The target is a YbjN domain-containing protein from Paenirhodobacter enshiensis. The site is a patch of helices, strands and loops where hydrophobic side chains lie among charged ones.

Target sequence: MLSVAACCLSITATSLPAQVTGDVDVIQNLLETYGLKTKRGTDPAGDVMLTSRIEGISFDVYFYGCGKNAPCDSVQFSAGFDLPNGLSAEQLNNWNRDRRYGKLYTDDHGDPYLEYDINLDGDGVGPKNFDSSLEIWHSLITDFRNYIGW

Starting antibody Fv: VH: EVQLVESGGGVVQPGGSLRLSCAASGFTDEILADHWVRQAPGKGLEWVSVIIVMSGSAYYADSVKGRFSISRDDSKNSLYLQMNSLRTEDTALYYCAKSIQDNNNDDQSGLHFMAVWGQGTTVTVSS VL: QSVLTQPPSASGTPGQRVTISCSGSSSNMEDSYVNWYQQLPGTAPKLLIYSDNKRPSGVPDRFSGSKSGTSASLAISGLQSEDEADYYCAAQFIFSLTVFGGGTKLTVL

Predicted starting complex, target first:
Amino acid sequence: MLSVAACCLSITATSLPAQVTGDVDVIQNLLETYGLKTKRGTDPAGDVMLTSRIEGISFDVYFYGCGKNAPCDSVQFSAGFDLPNGLSAEQLNNWNRDRRYGKLYTDDHGDPYLEYDINLDGDGVGPKNFDSSLEIWHSLITDFRNYIGW
Amino acid sequence: EVQLVESGGGVVQPGGSLRLSCAASGFTDEILADHWVRQAPGKGLEWVSVIIVMSGSAYYADSVKGRFSISRDDSKNSLYLQMNSLRTEDTALYYCAKSIQDNNNDDQSGLHFMAVWGQGTTVTVSS
Amino acid sequence: QSVLTQPPSASGTPGQRVTISCSGSSSNMEDSYVNWYQQLPGTAPKLLIYSDNKRPSGVPDRFSGSKSGTSASLAISGLQSEDEADYYCAAQFIFSLTVFGGGTKLTVL
Repeated sequence: MLSVAACCLSITATSLPAQVTGDVDVIQNLLETYGLKTKRGTDPAGDVMLTSRIEGISFDVYFYGCGKNAPCDSVQFSAGFDLPNGLSAEQLNNWNRDRRYGKLYTDDHGDPYLEYDINLDGDGVGPKNFDSSLEIWHSLITDFRNYIGW
Repeated sequence: EVQLVESGGGVVQPGGSLRLSCAASGFTDEILADHWVRQAPGKGLEWVSVIIVMSGSAYYADSVKGRFSISRDDSKNSLYLQMNSLRTEDTALYYCAKSIQDNNNDDQSGLHFMAVWGQGTTVTVSS
Repeated sequence: QSVLTQPPSASGTPGQRVTISCSGSSSNMEDSYVNWYQQLPGTAPKLLIYSDNKRPSGVPDRFSGSKSGTSASLAISGLQSEDEADYYCAAQFIFSLTVFGGGTKLTVL
């Protein structure tokens, strides 16, 4: 009499968590899953971009290094500020020297832009790494708002 | 049948510790996040903590930061809240709640709302 | 103190339409999704409305949500005695941090 021991370790063979890649749908779904309302649009060159807001501050997500049928190499978070008196070169330098991550510059009209690039080339990044990058972006954007009194 | 059952509540003195547990059963949907929400007697709901399942990141209300620690044990399908340095204002009914990925309706998926709730476990902090 | 402001009470008679407001700011409401939870006396909360205006399976269509600017609203049409409950709005601020409104006790007269 054969005893069938149903050794059912249903270890569902869960793969490792999916990596975050520079796919527009992946990035948009992550932002939405974090509760950030996100709109899809196009930049002036006609490339896909996302727009969202965090703590009342609008920002864009640009995608770079996109191939046909392949994830993009990187994303850039970008927030522009309508600041009537702009920032001086000394103020820009002080910010960039005193802060880690991101970059601050002014456009041809004197309006400051705060930008933060995330490399997603190759295998992408883990979900916890991407979550940490969103925390960094949140800190950058709110710290700059405070810096300019906006 | 989907169920969340909290346990581990009790009566402790100020400065004491408790560990709450939440056992989940009957879920067929993917869990996105686990939350603790509390309700003091006669008061409203207060969010306490969340752990994001995919990333493992944890976040806390300011009132409990540094005192409470949320964790998961996937092998036991269980959620925990370690509560240290308890204060009388921590007296409440503590609920666990889950954000889910609804495989039949993607619109019902998201971290920003709590789709499933337990019945709560009572914590009383008094001298 | 709650960042989301709800009236502490509301009332109506069976068959009437009742609205419950939830007010916030541009940083915590205008750009975020608002959710609503129903708590019947002596029970756990239940998701009623999510993502401003969507209903989970099993919630009657007489419950509806809306949001405009810094204000959200829960409407209950065809009010029934079993709708007597506490109602909470909620919004996410930063990275899955949830804030609840103070709650509204709905009485059905």

H: and L: mark the binder's heavy and light chains, each numbered sequentially; target residues have no prefix. Every structure and binding outcome here comes from computation, and none is measured.

What happens with S to D at position H:55, D to M at L:31 and Y to Q at L:33? H:S55 in CDR-H2 grazes K128 and D131. In CDR-L1, L:D31 forms a salt bridge with R53, while L:Y33 hydrogen-bonds to E32 and rests against K37. This candidate is predicted to bind more weakly than the start. It has no reliable pose, but losing the light chain's polar pairings is a plausible cause.

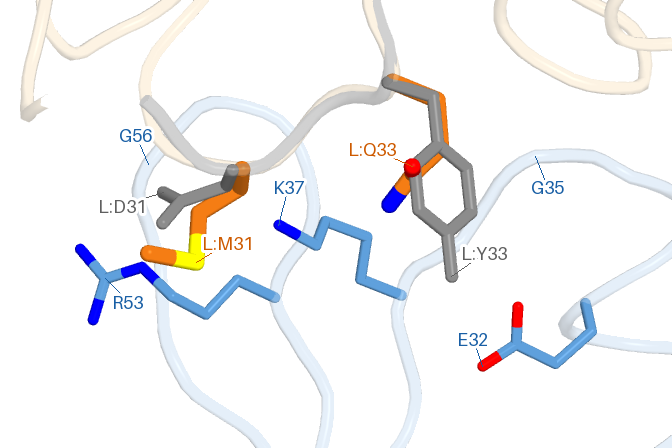
L:D31 to M and L:Y33 to Q near E32, K37 and R53, with old side chains gray, new ones orange and target residues blue. Throughout, dashed lines are the polar contacts of just the one model drawn; the discussion ignores those that don't recur across predictions.

What about D to Q at position L:31 alone, opposite R53? Predicted binding is weaker, so the start remains the running best. The new contacts are uncertain, but glutamine is polar and neutral, which suggests that the negative charge matters beside this arginine.

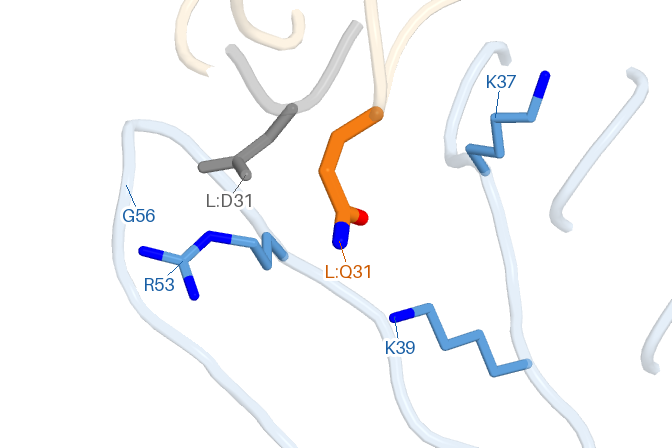
L:D31 to Q near K37, R53 and G56.

How do S to D at position H:55, L to W at H:111 and Q to V at L:92 fare? H:S55 skims K128 and D131, H:L111 in CDR-H3 lies against Y34 and shares a backbone hydrogen bond with T33, and L:Q92 in CDR-L3 makes no lasting contact. The candidate is predicted to bind more weakly, and cannot be placed with confidence. Aspartate may repel D131, or tryptophan may crowd Y34.

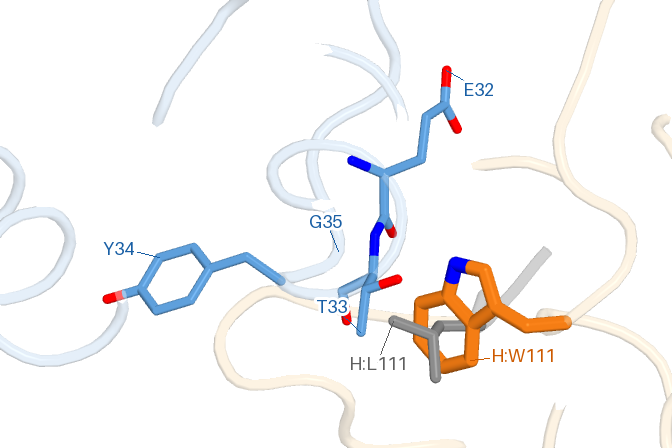
H:L111 to W near T33 and Y34.

What follows from Q to P at position H:108, S to T at H:109 and S to Y at L:32? Neither CDR-H3 residue holds a steady contact, and L:S32 only brushes K37. Tighter binding is predicted, making this the running best. H:T109 nestles against Q28 and E32, H:P108 grazes N29, and L:Y32 skims K37 and E55. L:F95 gains a backbone hydrogen bond with Y34, while H:L111 lets go of T33 and Y34, and H:H112 of G35. Proline and branched threonine may favor a different loop shape, though no replacement can be credited alone.

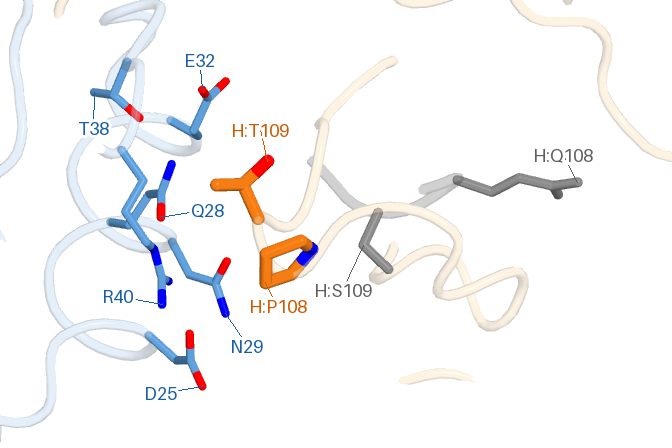
H:Q108 to P and H:S109 to T near Q28, N29 and E32.

What is the effect of L to G at position H:32, Y to W at H:59 and P to R at H:108? H:L32 in CDR-H1 lightly touches T33, H:Y59 in CDR-H2 hydrogen-bonds to E135, and H:P108 grazes N29. The candidate is predicted to bind about as tightly as the running best, and is not kept. H:R108 forms a salt bridge with D25 but presses against the like-charged R40, and H:W59 loses the hydrogen bond. Elsewhere, packing is gained at V20, N29 and T33 and lost at L134. These effects may cancel.

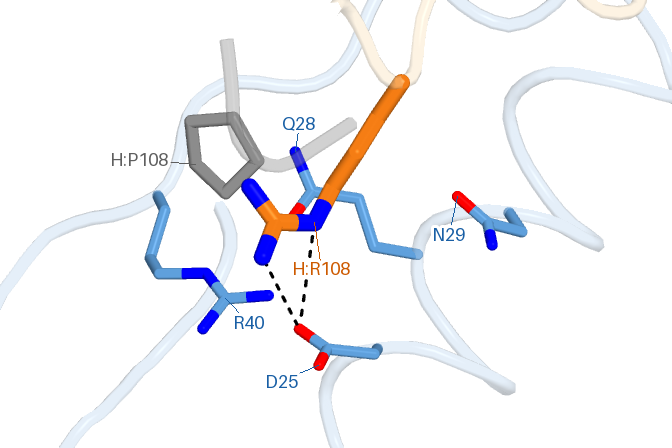
H:P108 to R near D25, N29 and R40.

How about Y to V at position L:32, Y to L at L:33 and I to K at L:94? L:Y32 skims K37 and E55, L:Y33 engages E32 and K37, and L:I94 in CDR-L3 sits against L36, I54 and H138. This candidate is predicted to bind much more weakly. No dependable pose emerges, but a charge in that largely hydrophobic patch is probably costly, and leucine cannot supply tyrosine's hydrogen bond.

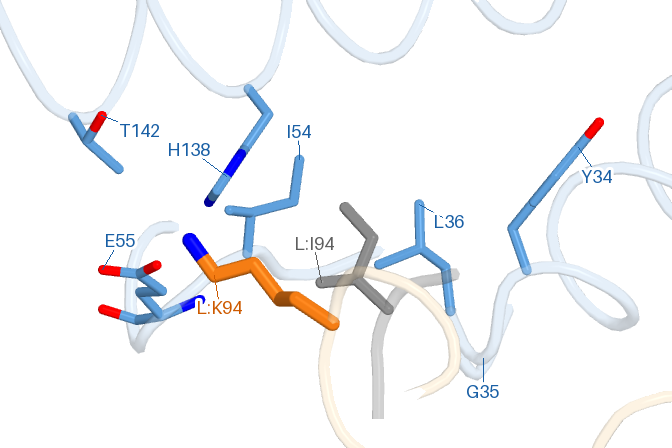
L:I94 to K near L36, I54 and H138.

What do D to Y at position L:31, F to L at L:93 and S to D at L:96 do? L:D31 pairs with R53; in CDR-L3, L:F93 brushes Y34 and G35, and L:S96 brushes T33 and Y34. The prediction is weaker binding, with contacts unresolved. Losing the salt bridge could suffice, as the earlier glutamine replacement suggests.

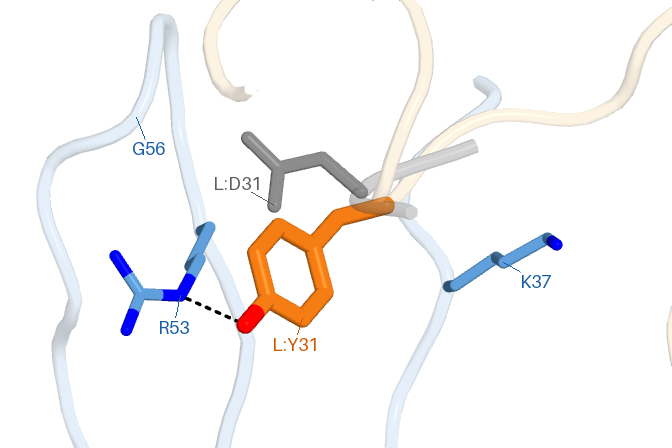
L:D31 to Y near K37, R53 and G56.

And L to M at position H:111, N to Y at L:28 and F to R at L:95? H:L111 now just reaches E32, and L:N28 in CDR-L1 grazes R53 and G56. L:F95, besides its backbone bond, lies against Y34, L134 and E135. Together the replacements are predicted to weaken binding greatly, leaving no trustworthy pose. Arginine could in principle pair with E135, but probably cannot stand in for the aromatic ring's packing.

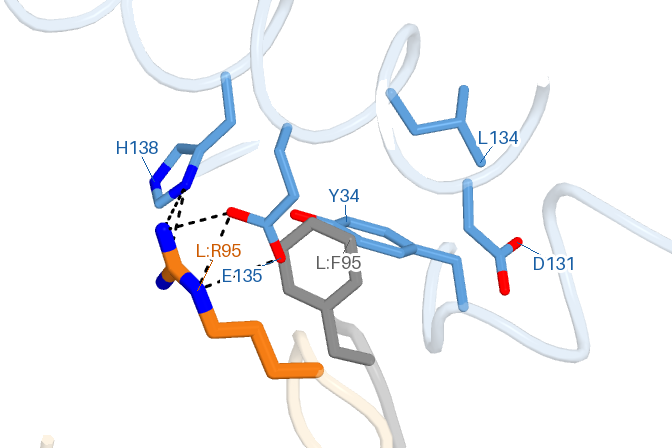
L:F95 to R near Y34, L134 and E135.

What comes of G to T at position H:110 by itself? This CDR-H3 glycine lightly touches N29 and E32. The candidate is predicted to bind more tightly and becomes the running best. H:T110 has no lasting target contact, but H:Q101 gains a hydrogen bond to N29. The benefit therefore seems indirect, perhaps because threonine restricts a backbone that glycine leaves flexible.

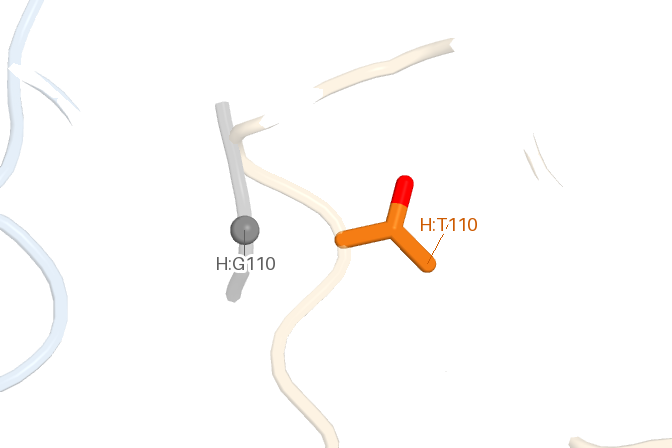
H:G110 to T, with no target residue close enough to draw.

Where do I to V at position H:31, F to H at L:93 and S to T at L:96 lead? H:I31 has no steady contact, L:F93 brushes Y34 and G35, and L:S96 by now hydrogen-bonds to the backbone of T33 and Y34. Predicted binding is essentially unchanged, and the running best stays. Histidine keeps the light contacts, L:T96 loses serine's bonds, and L:Q92 gains one to the backbone of E32, which may compensate.

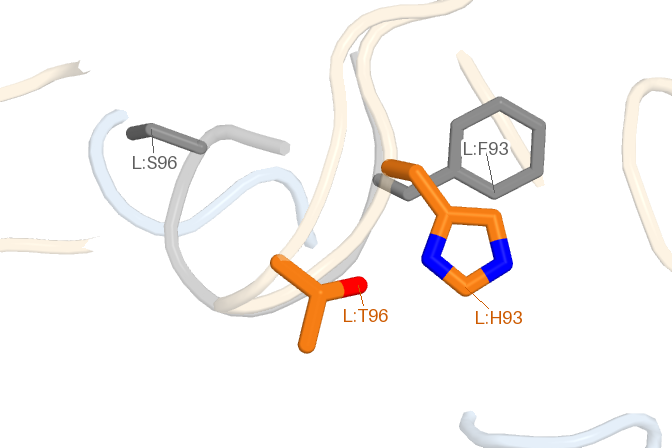
L:S96 to T and L:F93 to H, with no target residue in drawing range.

What happens with S to E at position H:55, E to D at L:30 and F to N at L:93? H:S55 now hydrogen-bonds to Y34 and D131 and fits against P127 and K128. L:E30 only grazes K37, as L:F93 does Y34 and G35. Much weaker binding is predicted, without a credible pose. Glutamate may be too long for serine's place and may repel D131, consistent with the candidates carrying aspartate here, though none isolates this position.

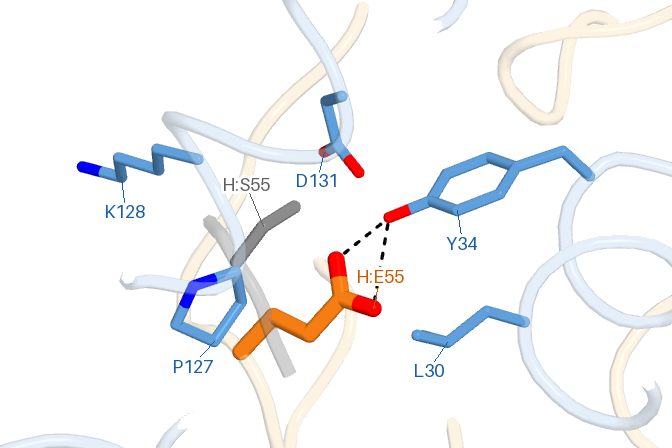
H:S55 to E near Y34, P127, K128 and D131.

How do N to E at position L:28, D to I at L:31 and I to Y at L:94 fare? L:N28 has no steady partner at this stage, L:D31 holds R53 and the backbone of G56, and L:I94 meets L36, I54 and H138. The candidate is predicted to bind far more weakly. Its placement is uncertain, but isoleucine cannot form the salt bridge, and tyrosine may be too bulky for the hydrophobic patch.

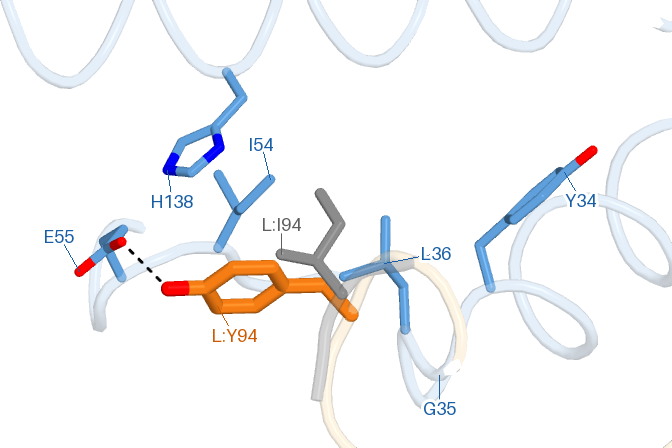
L:I94 to Y near L36, I54 and H138.

What about N to S at position H:104, N to L at L:28 and P to A at L:56? These residues, in CDR-H3, CDR-L1 and CDR-L2 respectively, make no lasting contact with the target. The candidate is predicted to bind more tightly, and all three replacements carry forward. The new residues make none either, so the contacts do not explain the gain.

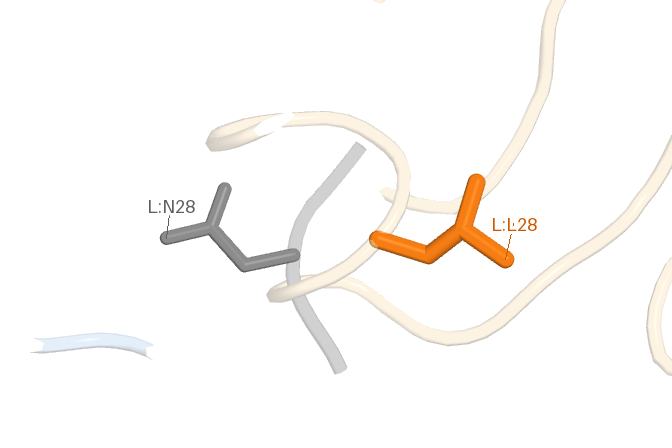
L:N28 to L, with no target residue near enough to show.

What follows from E to D at position H:30, T to P at H:110 and Q to G at L:92? Neither heavy-chain residue steadily touches the target, while L:Q92 now hydrogen-bonds to the backbone of E32 and leans on G35. Predicted binding tightens, giving a new running best. H:P110 skims E32 and T33, while H:D30 and L:G92 hold no steady contacts. H:P108 settles against N29 and E32, H:L111 regains its backbone bond with T33, and L:S96 loses its bonds to T33 and Y34. The added proline may brace CDR-H3 and glycine may make room, but their contributions cannot be separated.

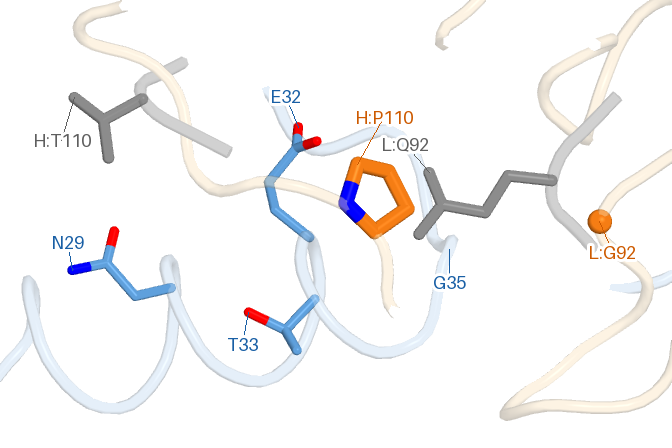
L:Q92 to G and H:T110 to P near N29, E32, T33 and G35.

That candidate is the overall best, predicted to bind much more tightly than the start, with a confidently modelled interface.

Final sequence: VH: EVQLVESGGGVVQPGGSLRLSCAASGFTDDILADHWVRQAPGKGLEWVSVIIVMSGSAYYADSVKGRFSISRDDSKNSLYLQMNSLRTEDTALYYCAKSIQDNSNDDPTPLHFMAVWGQGTTVTVSS VL: QSVLTQPPSASGTPGQRVTISCSGSSSLMEDYYVNWYQQLPGTAPKLLIYSDNKRASGVPDRFSGSKSGTSASLAISGLQSEDEADYYCAAGFIFSLTVFGGGTKLTVL

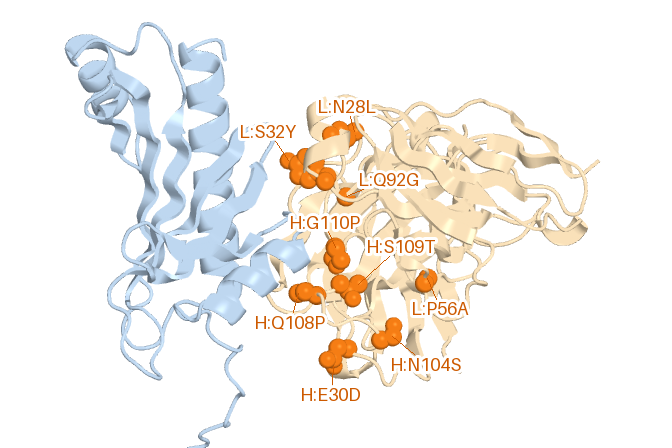
The final complex, with the target pale blue, the binder pale orange and side chains that differ from the start as orange spheres.

What does this target want from a binder? On the light chain, the predictions favor aspartate at L:31 facing R53, a preference supported by a lone replacement. They also favor an aliphatic side chain like L:I94 against L36, I54 and H138, and an aromatic one like L:F95 against Y34, L134 and E135. L:Y33 supplies a hydrogen bond to E32, and L:D52, never varied, a salt bridge to K37.

On the heavy chain, the favored interface has small hydroxyl side chains, H:S55 and H:S57, bonding to D131, and H:Y59 bonding to E135. Hydrophobic H:I52 and H:L111 cover Y34, and H:M54 covers L30 and P127. CDR-H3 appears to benefit from restraint, with prolines at H:108 and H:110.

The predictions argue against removing the charge at L:31. Less certainly, because these replacements come only in combinations, they also disfavor acids at H:55, lysine or tyrosine at L:94, arginine at L:95, tryptophan at H:111 and giving up the tyrosine at L:33.